# Fitting an antibody to a greasy surface with charged edges

How does a binder cover exposed leucines and methionines while also satisfying the arginines and acidic side chains beside them? Nonpolar groups favor close burial, whereas charges need water or a partner. This site on a Myb-like domain-containing protein from Mesangiospermae poses both problems to an antibody Fv.

Target sequence: MCTFQQSPKKTSEGSNGRTSMREFSEDEETLIAMMFKLVGKRWHLIAGRIPGRTAEEIEMYWTSKYSS

Starting heavy and light chains: VH: QVQLVQSGAEVKKPGASVKVSCKASGYTNTLYAIHWVRQAPGQGLEWMGYIRPSDGNTNYHQNFKDRVTMTRDTSISTAYMELSRLRSDDTAVYYCARTFNFGDLWSGFDPWGQGTTVTVSS VL: DIVMSQSPSSLSASVGDRVTITCKSSQSLLHSELERNGLAWYQQKPGKSPKLLIQWADSRESGVPDRFSGSGSGTDFTLTISSLQPEDFATYYCQQFYSGITFGQGTKLEIK

Co-folded model of the target and the binder:
Amino acid sequence: MCTFQQSPKKTSEGSNGRTSMREFSEDEETLIAMMFKLVGKRWHLIAGRIPGRTAEEIEMYWTSKYSS
Amino acid sequence: QVQLVQSGAEVKKPGASVKVSCKASGYTNTLYAIHWVRQAPGQGLEWMGYIRPSDGNTNYHQNFKDRVTMTRDTSISTAYMELSRLRSDDTAVYYCARTFNFGDLWSGFDPWGQGTTVTVSS
Amino acid sequence: DIVMSQSPSSLSASVGDRVTITCKSSQSLLHSELERNGLAWYQQKPGKSPKLLIQWADSRESGVPDRFSGSGSGTDFTLTISSLQPEDFATYYCQQFYSGITFGQGTKLEIK
Repeated sequence: MCTFQQSPKKTSEGSNGRTSMREFSEDEETLIAMMFKLVGKRWHLIAGRIPGRTAEEIEMYWTSKYSS
Repeated sequence: QVQLVQSGAEVKKPGASVKVSCKASGYTNTLYAIHWVRQAPGQGLEWMGYIRPSDGNTNYHQNFKDRVTMTRDTSISTAYMELSRLRSDDTAVYYCARTFNFGDLWSGFDPWGQGTTVTVSS
Repeated sequence: DIVMSQSPSSLSASVGDRVTITCKSSQSLLHSELERNGLAWYQQKPGKSPKLLIQWADSRESGVPDRFSGSGSGTDFTLTISSLQPEDFATYYCQQFYSGITFGQGTKLEIK
């Protein structure tokens, strides 16, 4: 189960066993977009090139950005 | 839109040094590198090396390793290439160009600076 | 260094022609995990800096006309212009970014 929270309630640690995502920087968003063009929905390949991000975080980011 | 703007043309004598600047609009703390490529009159493109502005890490092509120094000033979003002990065959247009670095993978070069003509003559 | 060999060195063609330019590398450029090749194509007009047309062998950059296409994998790559226009007069370079950086020697395209 992943959640992407709007605005101010972001943590990167998941210290209580729940996952919440740090906000993505403009550079990270650029890298995700470029990697998606290369590899599509192979999230582990995208996450492997973006330091500090997991495949689950990338998938949640993408789904949240393009869910409408 | 990101642009790379380079310093103006230079005329140098053999044995001198030249330092070319490359200012990036929107230069950020990012996972990219600034590359330097030169082109002698009527010739092709020759890669010289890169600098990664985030940490100052450099990598120089073997042909330039003992004469080139690449630096940056992140406070003004500017990369520099200095070539020492100039010879007449260093006469060329010198370009800077940006890539994204994806760990062990690179992108193509985009954008390029407008080029800086360096003429070395006695 | 990975050697990049372009052919032909120059060619002349008429408006409307289909043109192909080839590029061969001394080693495979294929990132097998990604299924992508570390290869780019550039256009350079006289007095101008190079312009990125295609990266990863076949990915056309935004704003590049669809008459430009790239193909190939491993060591053999092709740039195709499907219907040559007067503004396509230029020198074209391939470039590997698989291991280090090397450019092909260029192909000068002249419009008759």

Numbering runs sequentially along each chain, without an antibody numbering scheme. All structures, and all verdicts on whether a mutation helps, hurts or preserves binding, are computed rather than measured. Each mutant is built from and compared with the parent sequence, the best design so far.

## 1. Heavy 102 and light 36

What follows from F to Y at heavy position 102, together with R to V at light position 36?

Prediction: The mutant ranks higher and becomes the parent sequence. Heavy F102 touches target L31, M34, M35, L38 and R49, while Y102 keeps only L31. Light V36 still meets target L38 but loses arginine's hydrogen bond to its backbone. Elsewhere, heavy L105 gains target M35. These contacts do not readily explain the gain, and neither mutation can be credited alone.

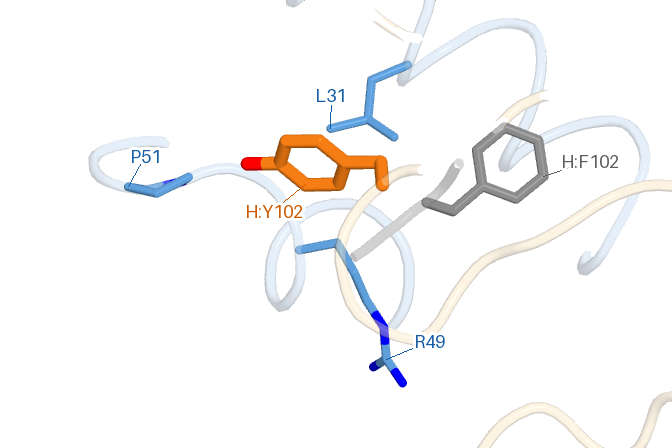
F to Y at heavy position 102 near target L31, R49 and P51, with the old side chain gray, the new orange and target residues blue. In every panel, a dashed line is a polar contact in that particular model; the discussion ignores those that don't recur across predictions.

## 2. Heavy 100

How does F to L at heavy position 100 fare?

Prediction: It is predicted to bind far worse. Heavy F100 lies against target L31 and M34, whereas the mutant cannot be placed reliably on the target. A broad ring may cover this nonpolar helix surface in a way leucine cannot.

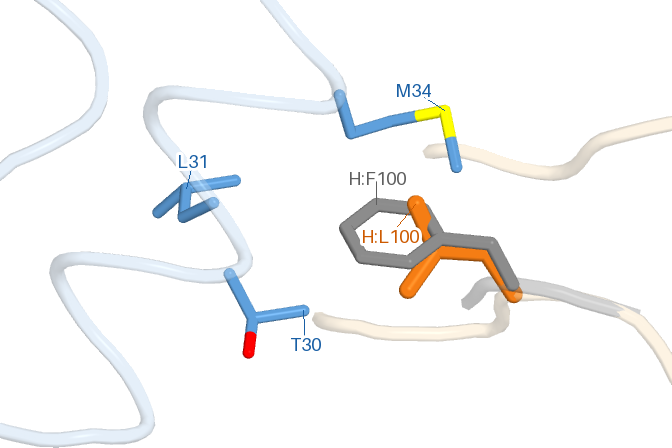
F to L at heavy position 100, overlaid on the parent's pose beside target T30, L31 and M34.

## 3. Heavy 28

Does T to V at heavy position 28 matter?

Prediction: Predicted binding is essentially unchanged, and the parent sequence stays. Threonine only grazes target E26 and valine makes no lasting contact, so the hydroxyl seems to contribute little.

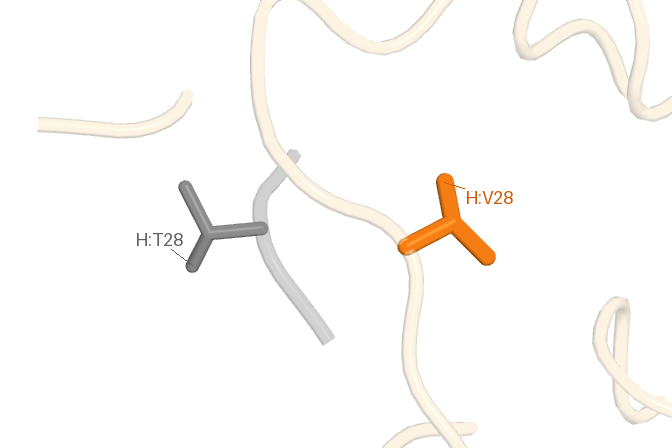
T to V at heavy position 28, with no target residue close enough to draw.

## 4. Heavy 57

What about N to S at heavy position 57?

Prediction: The mutation is predicted to be tolerated, but is not carried forward. Neither side chain engages the target steadily from this CDR-H2 position.

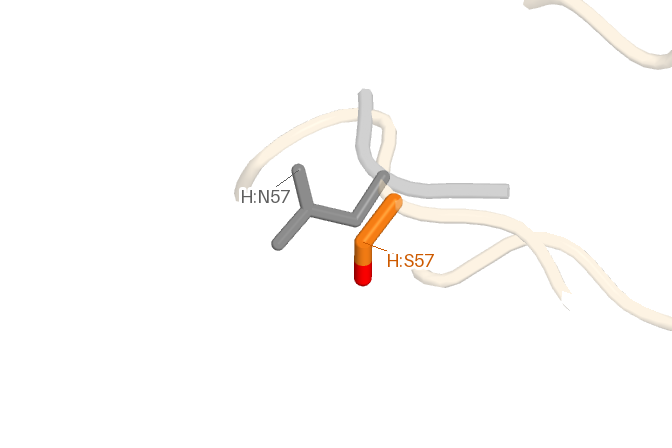
N to S at heavy position 57, with no target residue nearby.

## 5. Light 38

What does G to Y at light position 38 do?

Prediction: Predicted binding is improved, and the mutation is kept. Neither residue holds a target contact, and light L34 loses touch with target R49, so the contacts leave the gain unexplained. Replacing flexible glycine might steady CDR-L1.

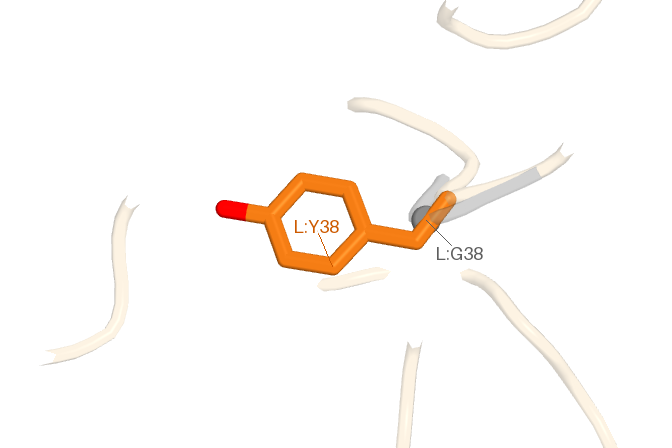
G to Y at light position 38, with no target residue in drawing range.

## 6. Heavy 100

Where does F to V at heavy position 100 rank?

Prediction: It ranks far lower. The ring that meets target L31 and M34 is gone, and no dependable bound arrangement emerges. Valine is nonpolar but probably too small to substitute.

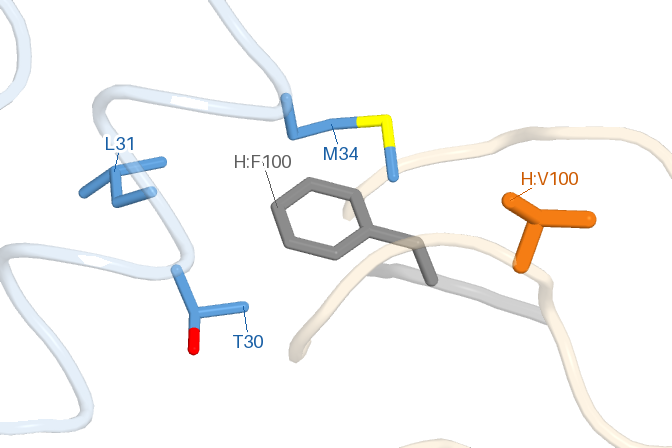
F to V at heavy position 100, overlaid on the parent's pose beside target T30, L31 and M34.

## 7. Heavy 101

Does N to G at heavy position 101 shift the ranking?

Prediction: The mutant ranks about level, so asparagine stays. Neither residue has a persistent target contact. Even within CDR-H3, a side chain between contacting neighbors can apparently be dispensable.

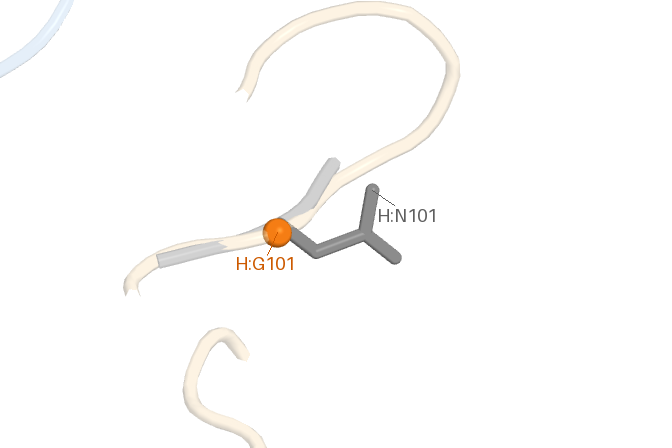
N to G at heavy position 101, with no target residue nearby.

## 8. Heavy 33

What comes of A to Y at heavy position 33?

Prediction: This is a poorer predicted binder. Neither residue contacts the target consistently. Heavy T28 and T30 gain hydrogen bonds to target E26 and D27, respectively, while light L34 trades target V39 and a backbone hydrogen bond to R42 for contact with R49. The added bulk may shift the binder at the light chain's expense.

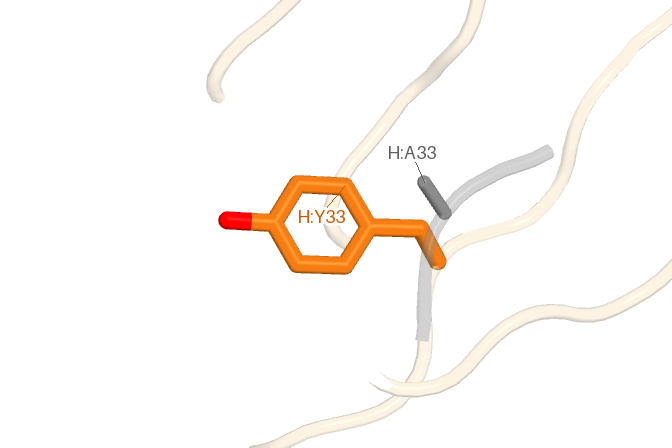
A to Y at heavy position 33, with no target residue close enough to draw.

## 9. Heavy 102

How does Y to L at heavy position 102 compare?

Prediction: Predicted binding is reduced. Both side chains touch target L31, but light E33 loses target L45 while heavy Y27 gains target E26. Tyrosine's shape may help position the surrounding interface.

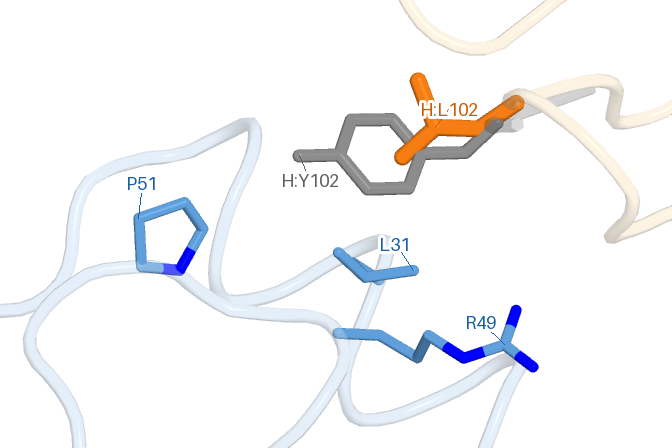
Y to L at heavy position 102, near target L31, R49 and P51.

## 10. Heavy 31

What is the effect of L to Y at heavy position 31?

Prediction: It is predicted to bind about as well, and leucine stays. Tyrosine preserves leucine's contacts with target D27 and T30 and also reaches target L31. There seems to be room for a ring, but no reward.

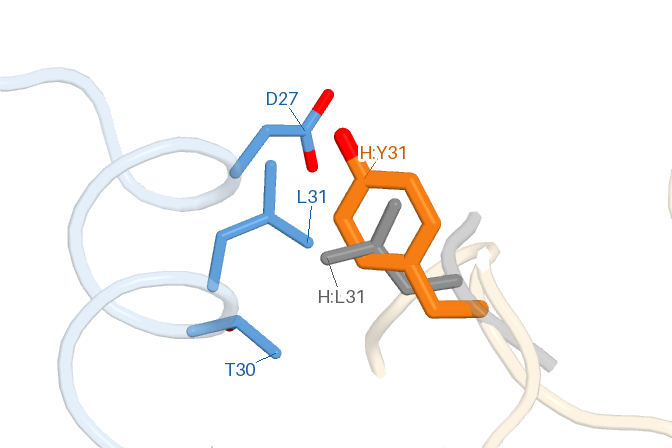
L to Y at heavy position 31, beside target D27, T30 and L31.

## 11. Heavy 100

What happens with F to M at heavy position 100?

Prediction: The mutation is predicted to be severely damaging. Phenylalanine rests on target L31 and M34, but methionine yields no trustworthy placement. Since a flexible chain fares like the branched ones, hydrophobicity alone appears insufficient.

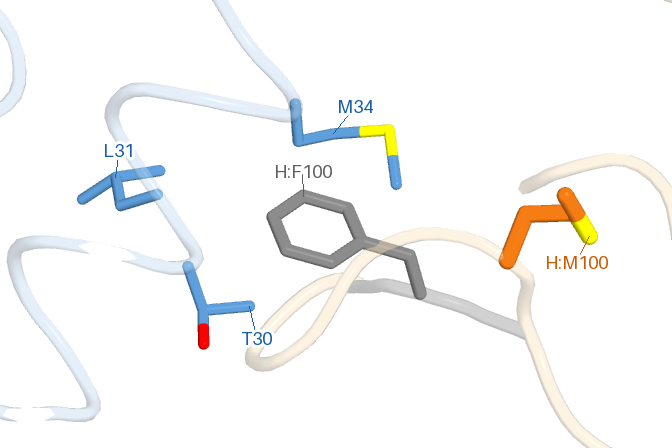
F to M at heavy position 100, overlaid on the parent's pose beside target T30, L31 and M34.

## 12. Heavy 31

Where does L to S at heavy position 31 land?

Prediction: The mutant ranks lower. Serine gives up leucine's contacts with target D27 and T30. Given that tyrosine is tolerated, this position probably needs enough bulk to reach the helix.

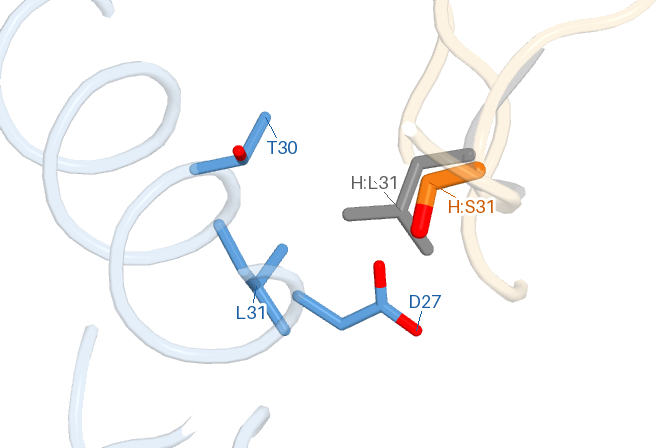
L to S at heavy position 31, with target D27, T30 and L31.

## 13. Heavy 105

Does L to I at heavy position 105 make a difference?

Prediction: The mutant is a better predicted binder and becomes the parent sequence. Isoleucine retains target M35 and R49 and adds L38, while light L34 gains target L45. The side chains are isomers, so branching nearer the backbone presumably fits this largely nonpolar patch better.

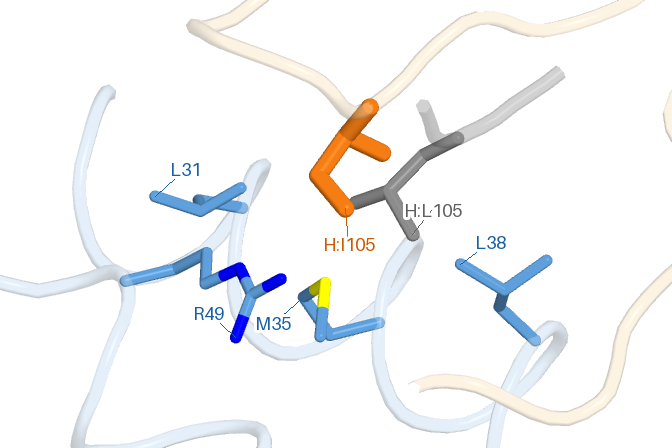
L to I at heavy position 105, among target L31, M35, L38 and R49.

## 14. Light 33

How does E to R at light position 33 fare?

Prediction: It is predicted to bind worse. Glutamate lies against target L45 and forms a salt bridge with R49. Arginine loses both and brings a positive charge near target R49. Repulsion and the lost pairing likely outweigh new hydrogen bonds from heavy N29 and T30.

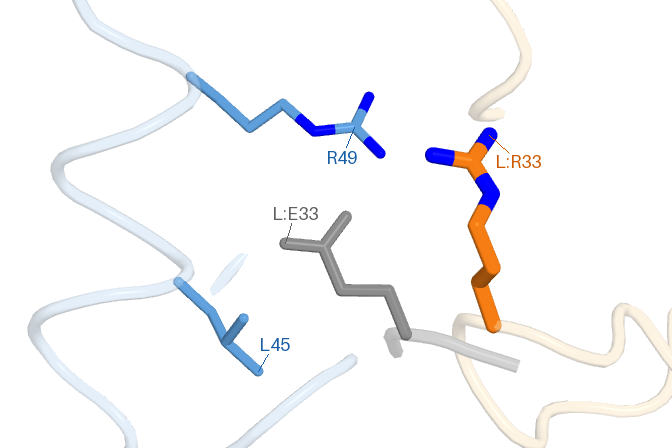
E to R at light position 33, near target L45 and R49.

## 15. Light 36

What follows from V to R at light position 36?

Prediction: Restoring the starting residue is predicted to be advantageous, and it is kept. Both residues touch target L38, but arginine also hydrogen-bonds to its backbone, which valine's side chain cannot do. Heavy Y32 gains target T30 as well. This suggests that heavy Y102 drives the first mutant's gain, although the surrounding sequence now differs.

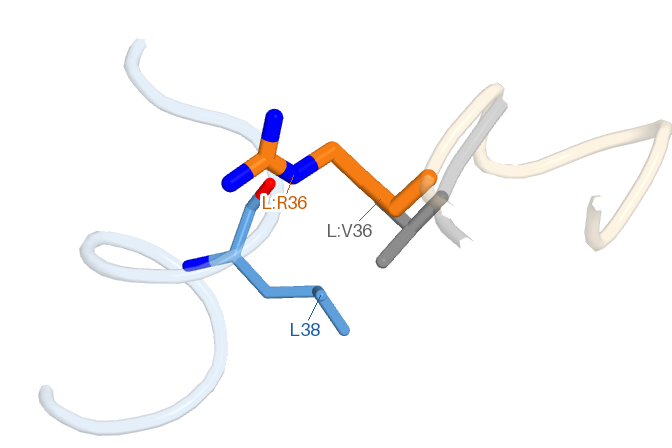
V to R at light position 36, beside target L38.

## 16. Heavy 31 and heavy 100

What about L to I at heavy position 31, combined with F to Y at heavy position 100?

Prediction: The pair ranks lower and is not kept. Heavy I31 retains target F4, D27 and T30 and adds L31. Heavy Y100 keeps target M34 but exchanges L31 for T30. A hydroxyl may suit that nonpolar spot poorly, though either mutation could be responsible.

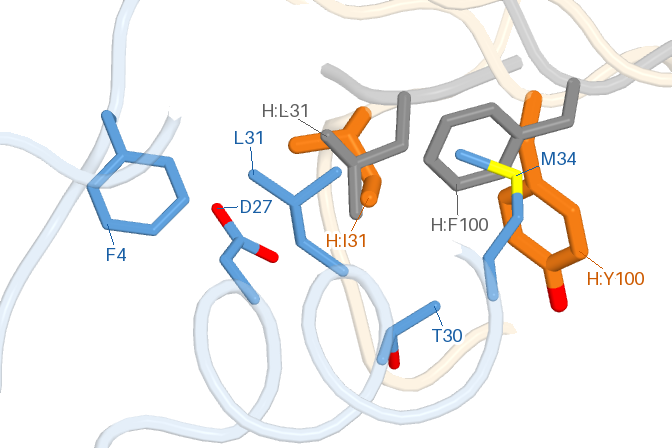
L to I at heavy position 31 and F to Y at heavy position 100, with target F4, D27, T30, L31 and M34.

## The resulting design

Mutant 15 is the best overall and ranks far higher than the start, with moderate confidence in its predicted interface. It carries F to Y at heavy position 102, L to I at heavy position 105 and G to Y at light position 38.

Final sequence: VH: QVQLVQSGAEVKKPGASVKVSCKASGYTNTLYAIHWVRQAPGQGLEWMGYIRPSDGNTNYHQNFKDRVTMTRDTSISTAYMELSRLRSDDTAVYYCARTFNYGDIWSGFDPWGQGTTVTVSS VL: DIVMSQSPSSLSASVGDRVTITCKSSQSLLHSELERNYLAWYQQKPGKSPKLLIQWADSRESGVPDRFSGSGSGTDFTLTISSLQPEDFATYYCQQFYSGITFGQGTKLEIK

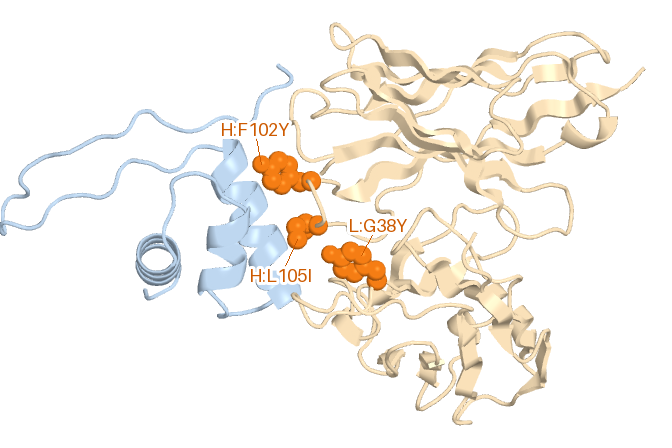
The final complex, with the target pale blue, the binder pale orange and side chains differing from the start as orange spheres.

## What this target wants

The predictions favor a closely fitted nonpolar center: heavy F100 against target L31 and M34, heavy Y102 against target F4 and L31, and heavy I105 against target M35 and L38. Light L34 and W56 extend this cover, though neither is varied. Heavy position 31 suits a sizable residue such as leucine or tyrosine, and light position 38 favors tyrosine over glycine, apparently indirectly.

At the edges, the modelled interface pairs target R49 with heavy D104 and light E33, and target R42 with light E35, while light R36 hydrogen-bonds to the backbone of target L38.

Above all, the predictions argue against losing the ring at heavy position 100. They also disfavor leucine at heavy 102, serine at heavy 31, tyrosine at heavy 33 and a positive charge at light 33.